# Substitutions in a nanobody designed against a GNAT family N-acetyltransferase

The target was a GNAT family N-acetyltransferase from the Bacteroidota/Chlorobiota group.

Target sequence: MTIRQATVADYDRIAQLFRNTILNVNIRHYSPEQVKVWSERVKDTPRWLRKITDQYFLLVEDGDELQGMGSITPDGYLDMMYVSHLHQGKGIARMLVEKLEAFARKREVSLIRVDVSLTARPFFERMGFRIVRPQKVEMDGLIFDNFVMEKQL

Starting nanobody, numbered sequentially: EVQLVESGGGTVQPGGSLRLSCEVSGTIFRIYFMGWDRQAPGKQRELVATIADDGTKIYADSVKGRFAISRDKDKNTVYLEMNNLKPEDTAVYYCDVYLRPLGATKGTPSWGQGTQVTVSS

Here is the predicted structure of the unmutated complex.
């Protein structure tokens, strides 16, 4: 198991992980229509290449298998946190959060902000994030309940 | 200041070929990736091809095997060779560049004005 920074060459595997996690994990809390709309957001290829280019974007791999990913902007927005439905419960998400927090501390960021799905809320609470407010996000005419969460470093 | 100069569009018959180019000029620290989007009437803009600074090339499935992207790093110019053109390739093609200007702390997307490509019998 290795952790490394993503490059644009990883886009296809990142997109597959994003889609598969949403369709197989987030379906626990979101409707089939919601997870379809959400999973298709990765089709905006230029936007995703910019995320990979601009963020501290980490991949967790075992051999050729991509098991998880996480990313944070230089100013402390934790943008991505996705762990394969086949590799849940192995501490991958915790390891990713710890690495992203270390990056933020080195950049002297004092506050990490994240938009957290209903599915991921218990994990982020265990990592010491607190809910700032519930929110509703619109994607293609569908409304998604989630949470704004923060952690003071 | 950064400028994009596109050229190479036009009208061809099915099966024909065109070569697009886009030259990026100005006070630039780094170009992260450069390439082409297209938008057909009544459709959403979609990626056609892009090439990253490490040489990685990404193509839309609809153009693989027919289009080739390349760049000249010395001239900051990206080329798209379009072969075996089909009516469904008819669109406005936009140079799409992600770069950081000198003195900037973040990358900036830039698009050209667009070049019409028309494939008709």

All structures and changes in binding came from computation, not measurement.

Mutant 1 was F33R/A52L/Y98F. In the starting nanobody, the first reference, F33 (CDR1) lay against target L49 and R50, and A52 (CDR2) against target V8. Y98 (CDR3) touched target R50, T53 and D54, hydrogen-bonding to the last. Checked in silico, the mutant looked like a large downgrade. No reliable pose emerged, so no one substitution could be blamed.

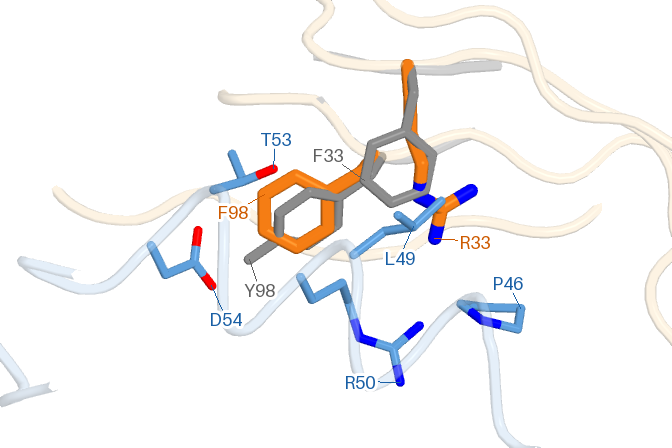
Y98F and F33R laid onto the reference pose near target L49, R50 and D54, with old side chains gray, new ones orange and target residues blue. Throughout, dashed lines are the polar contacts of just the one model drawn; the text goes by what most predictions agree on, which may be fewer bonds.

Mutant 2, Y32R/T56S, changed a CDR1 tyrosine resting on target T53 and a CDR2 threonine resting on target V8 and A9. Taken together, the pair appeared to disfavor modelled binding. R32 still touched target T53, but binder Y98 no longer did, and S56 only grazed target T7, V8 and A9. New packing elsewhere on target V8 and L49 apparently did not compensate.

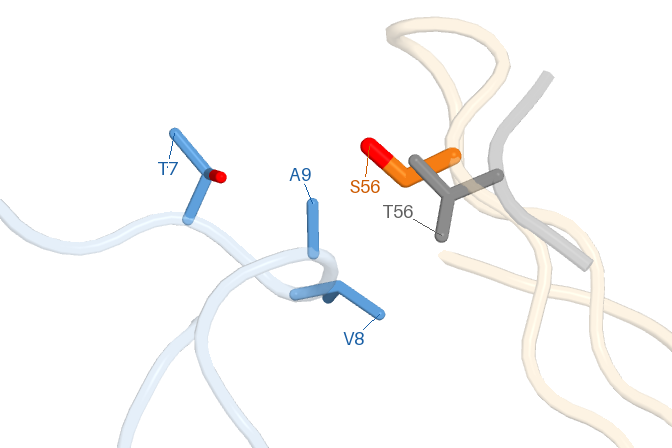
T56S beside target T7, V8 and A9.

Mutant 3 was F29R/Y32L/P101S. Y32 touched target T53, while F29 (CDR1) and P101 (CDR3) had no steady partner. Under these substitutions, predicted binding was worse. L32 kept the contact with target T53 and binder Y98 lost it, but the cause was not isolated.

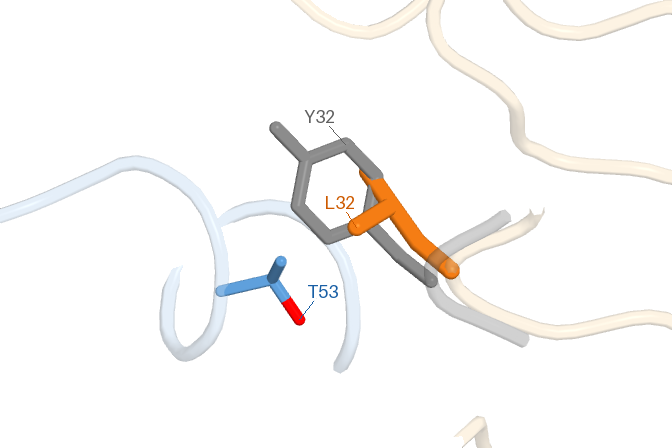
Y32L beside target T53.

Mutant 4, P109S, replaced a CDR3 proline with no lasting target contact. The modelled interface was plausibly as stable as before, and the reference stayed. The serine merely brushed target R50, probably too lightly to matter.

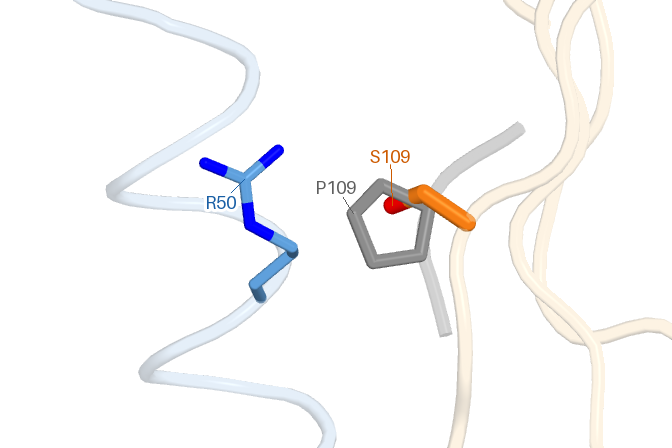
P109S near target R50.

Mutant 5, Y98R, replaced the tyrosine that met target R50 and T53 and hydrogen-bonded to target D54. Placed in the reference, it shifted predicted binding very unfavorably. The complex could not be modelled with confidence. Arginine might have paired with target D54, but it removed the aromatic ring and probably brought positive charge near target R50.

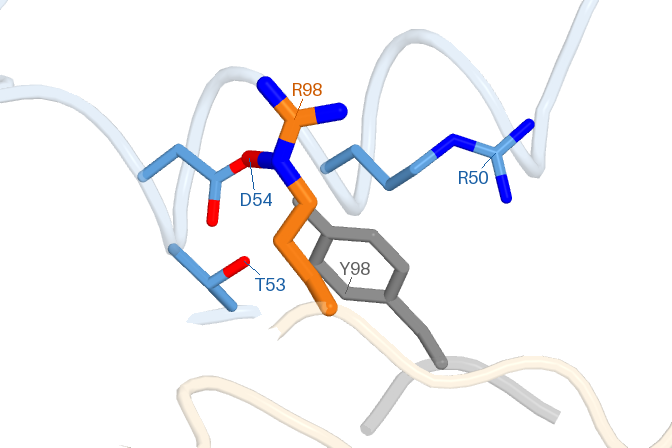
Y98R with target R50, T53 and D54.

Mutant 6 was T56S/I58Y/L99I. In CDR2, T56 touched target V8 and A9, and I58 touched target Y11 and L49; L99 (CDR3) had no steady contact. In silico, this looked like an upgrade, and it became the reference. Y58 lay against target Y11 and T45, while S56 made only glancing contacts. Binder T50 reached target L49, and framework K64 formed a salt bridge with target D12, although binder D61 also approached that like charge. The larger ring may have reseated this edge of the interface, but it was not tested alone.

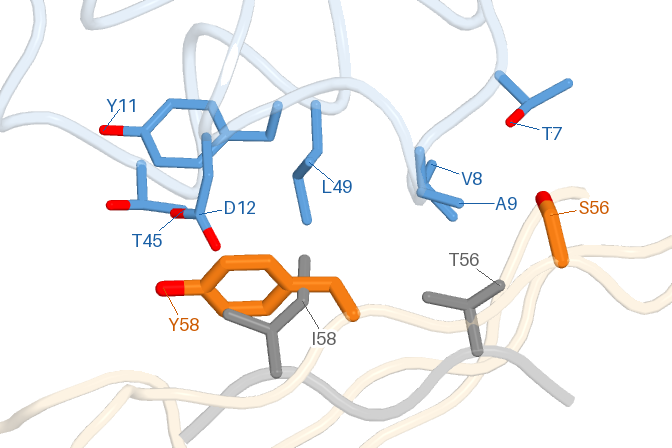
I58Y and T56S with target V8, Y11, D12, T45 and L49.

Mutant 7, F33M/Y58K, replaced two rings, one on target L49 and R50, the other on target Y11 and T45. Jointly, the substitutions appeared to disfavor predicted binding strongly. No dependable pose was found, perhaps because flexible chains could not supply the same flat packing surfaces.

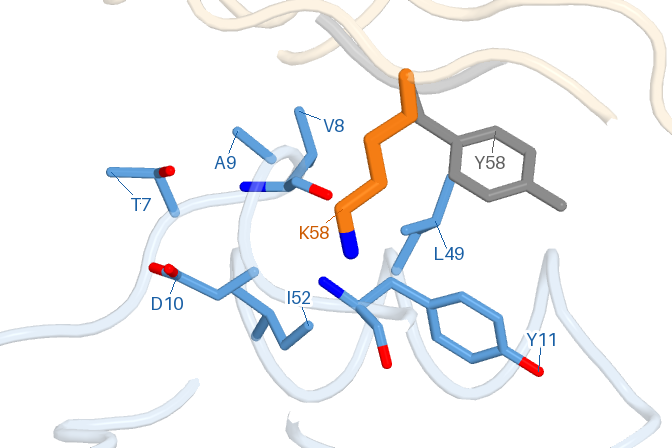
Y58K laid onto the reference pose near target V8, Y11 and L49.

Mutant 8 was S56T/Y58I/T105S. S56 skimmed target T7, V8 and A9, Y58 met target Y11 and T45, and T105 (CDR3) had no steady partner. Under this combination, computed binding was worse. The restored residues resumed their original contacts, while the salt bridge to target D12 and binder T50's contact with target L49 vanished. Since I99 remained, this suggested that the CDR2 pair had driven the earlier gain.

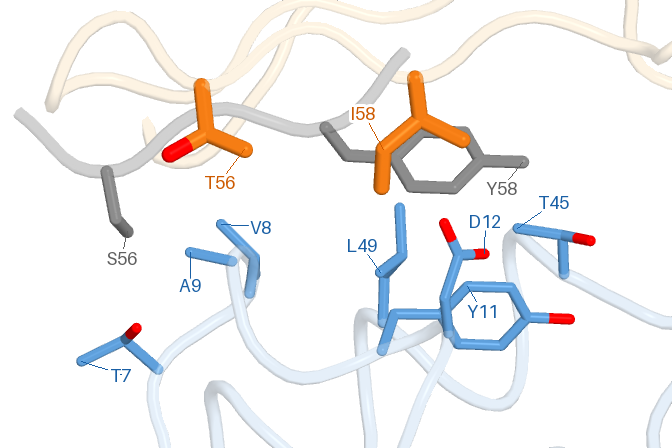
Y58I and S56T with target V8, A9, Y11, D12 and L49.

Mutant 9, F33Y/K57T, altered the ring on target L49 and R50 and a CDR2 lysine that grazed target V8 and A9. The resulting interface was predicted to be far less stable, with no trustworthy pose. The added hydroxyl may have suited the leucine's nonpolar surface poorly, though K57T could have contributed.

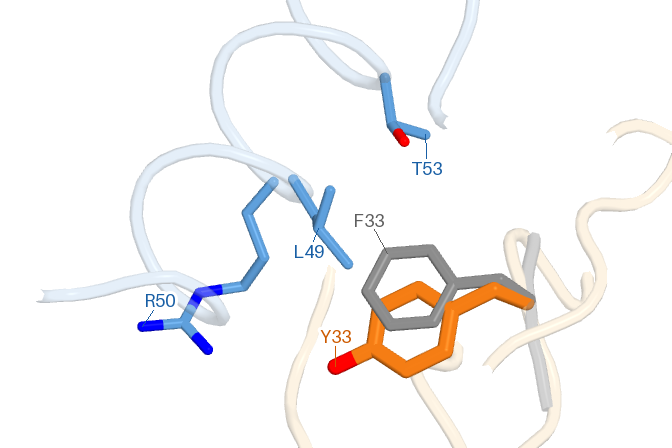
F33Y laid onto the reference pose by target L49, R50 and T53.

Mutant 10, Y32R, changed only the CDR1 tyrosine on target T53. Placed in the reference, it shifted predicted binding favorably and was carried forward. R32 kept the packing and added a hydrogen bond to the backbone of target T53, a likely source of the gain. Binder T105 also reached target P74, while Y98 left target T53. In mutant 2, a different background, the same arginine had made no such bond.

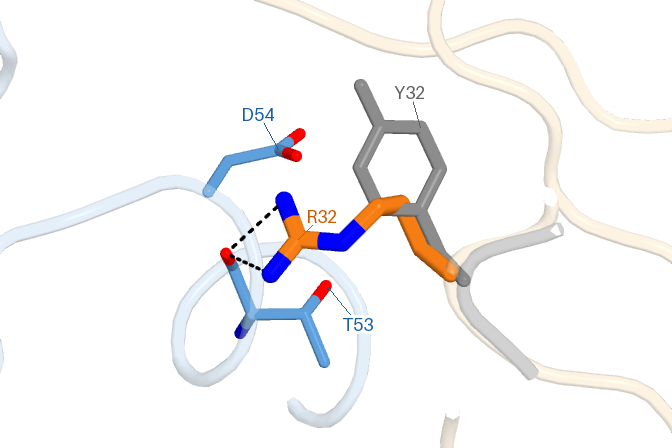
Y32R beside target T53 and D54.

Mutant 11 was F33W/K57S. F33 now touched target L49, R50 and T53, and K57 still grazed target V8 and A9. The computational check pointed to a downgrade. S57 behaved much like the lysine, but W33 retained only target T53. The bulkier indole probably fitted poorly, and a new salt bridge from binder R32 to target D54 did not make up the loss.

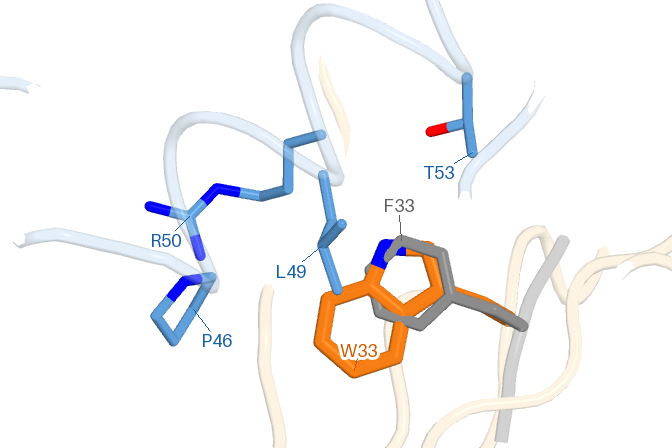
F33W with target P46, L49, R50 and T53.

Mutant 12, Y98F, removed just the hydroxyl from the tyrosine that lay against target R50 and D54 and hydrogen-bonded to the latter. Taken on its own, it appeared to disfavor modelled binding strongly. F98 kept both packing contacts but lost the hydrogen bond. That bond seemed central, since new links to target D54 from binder R32 and the backbone of binder G107 failed to replace it.

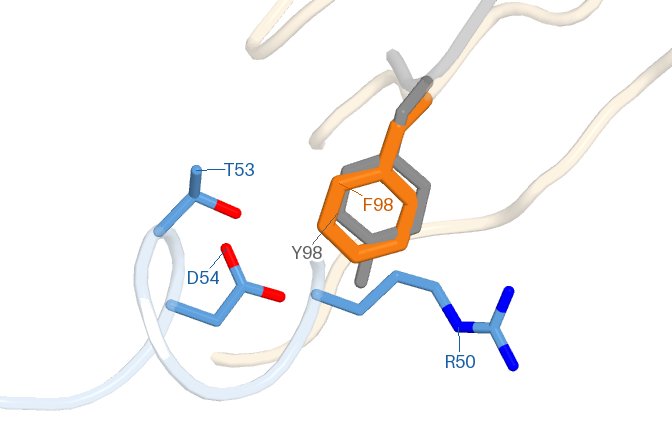
Y98F with target R50, T53 and D54.

Mutant 13, F33R, replaced the ring covering target L49, R50 and T53. Under this substitution, predicted binding was far worse. R33 still touched target L49 but sat near the positive charge of target R50, and contacts from binder L47, T50 and T105 were lost. Repulsion and the missing ring probably both played a part.

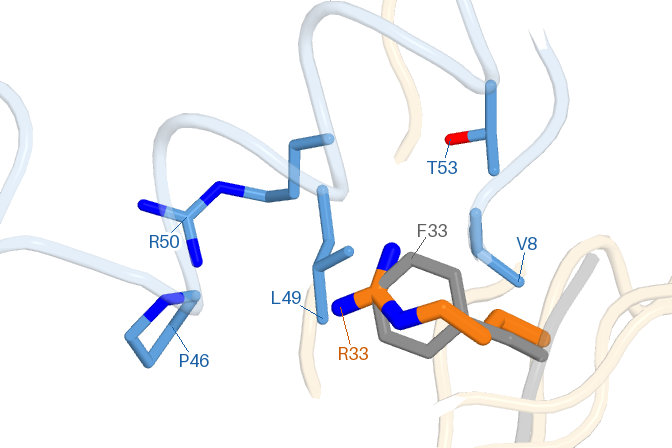
F33R with target L49, R50 and T53.

Mutant 14, K57M, changed the lysine in light contact with target V8 and A9. The modelled interface was plausibly more stable afterward, and this became the reference. Methionine made the same faint contacts, so they did not explain the gain.

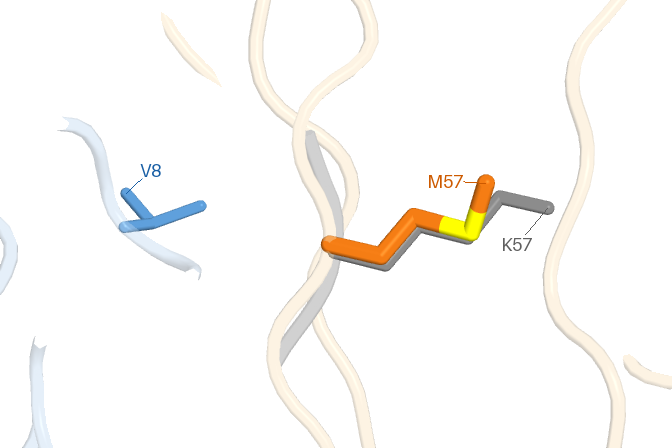
K57M near target V8.

Mutant 15 was T50V/P101L. Binder T50 (CDR2) rested on target L49, and P101 had no steady contact. Introduced into the reference, the pair shifted computed binding favorably, and both were kept. V50 stayed on target L49, while L101 found no partner. Binder R32 took over from binder R100 in a salt bridge with target D54, and T105 left target P74. Trading a hydroxyl for a methyl plausibly suited the leucine, although neither substitution was isolated.

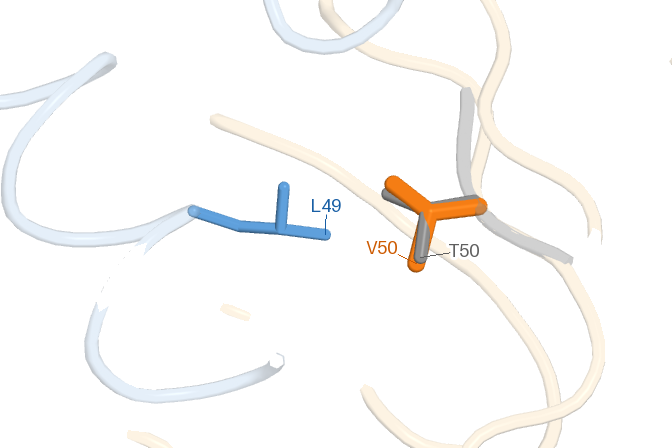
T50V beside target L49.

Mutant 16 was D54Y/Y58F. The binder's own D54 (CDR2) brushed target T7, and Y58 by now spanned target Y11, T45 and L49. Checked in silico, the pair looked like a severe downgrade. Without a reliable pose, the effects of a bulky residue at binder position 54 and a missing hydroxyl at 58 could not be separated.

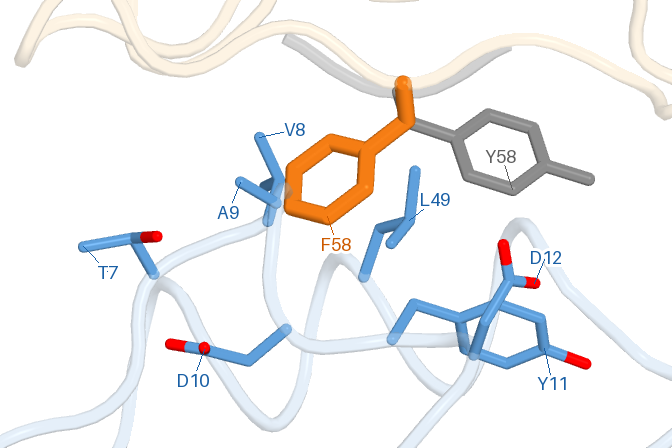
Y58F laid onto the reference pose near target Y11, D12 and L49.

Mutant 17 was R32F/V50Q/Y58R. R32 bonded to target T53 and D54, V50 touched target L49, and Y58 covered target Y11, T45 and L49. Together, the three appeared to disfavor predicted binding heavily, and no credible pose emerged. Losing the arginine's polar bonds while placing polar side chains beside target L49 was a possible reason.

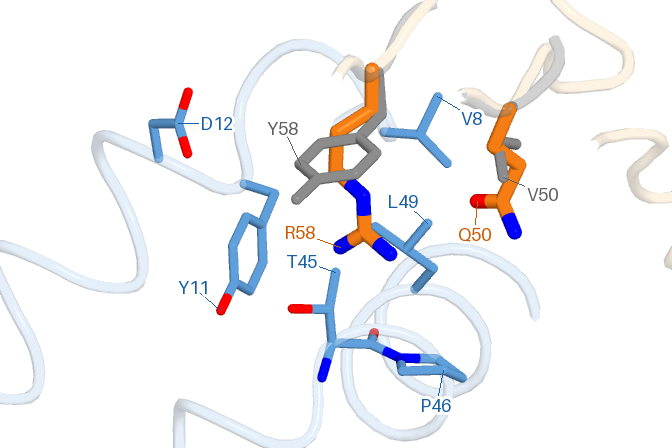
Y58R and V50Q laid onto the reference pose near target Y11, T45 and L49.

The best design was mutant 15, carrying Y32R/T50V/T56S/K57M/I58Y/L99I/P101L. Its interface was modelled confidently, and it was predicted to bind far better than the start.

Final sequence: EVQLVESGGGTVQPGGSLRLSCEVSGTIFRIRFMGWDRQAPGKQRELVAVIADDGSMYYADSVKGRFAISRDKDKNTVYLEMNNLKPEDTAVYYCDVYIRLLGATKGTPSWGQGTQVTVSS

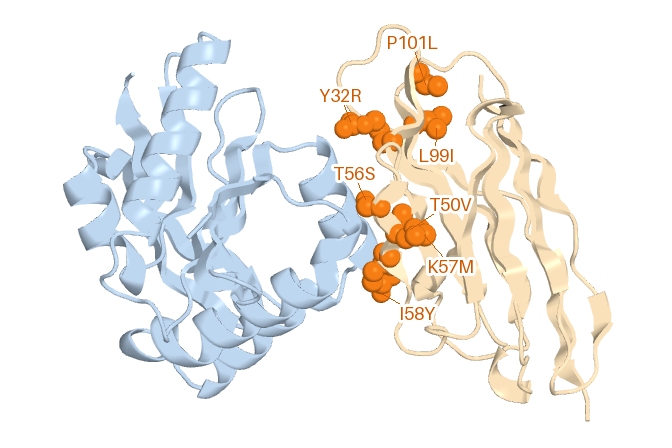
The final complex, with the target pale blue, the nanobody pale orange and side chains that differ from the start as orange spheres.

The predictions favored a binder that surrounded target L49 with nonpolar and aromatic side chains: F33, framework L47, V50 and Y58, the last also reaching target Y11 and T45. Polar bonds flanked this patch. On one side, binder Y98 needed its hydroxyl for target D54, and R32 engaged both that aspartate and the backbone of target T53. On the other, binder K64 paired with target D12, while the small A52 and S56 lay against target V8 and T7. Methionine was preferred to lysine at binder position 57 for no evident reason, and support for V50, S56 and Y58 came only from combined substitutions.

The predictions disfavored every mutant that replaced binder F33, Y58 or Y98, even with another aromatic residue, although only positions 33 and 98 were tested singly. The clearest things to avoid were positive charge at those two positions beside target R50 and loss of the tyrosine hydrogen bond to target D54.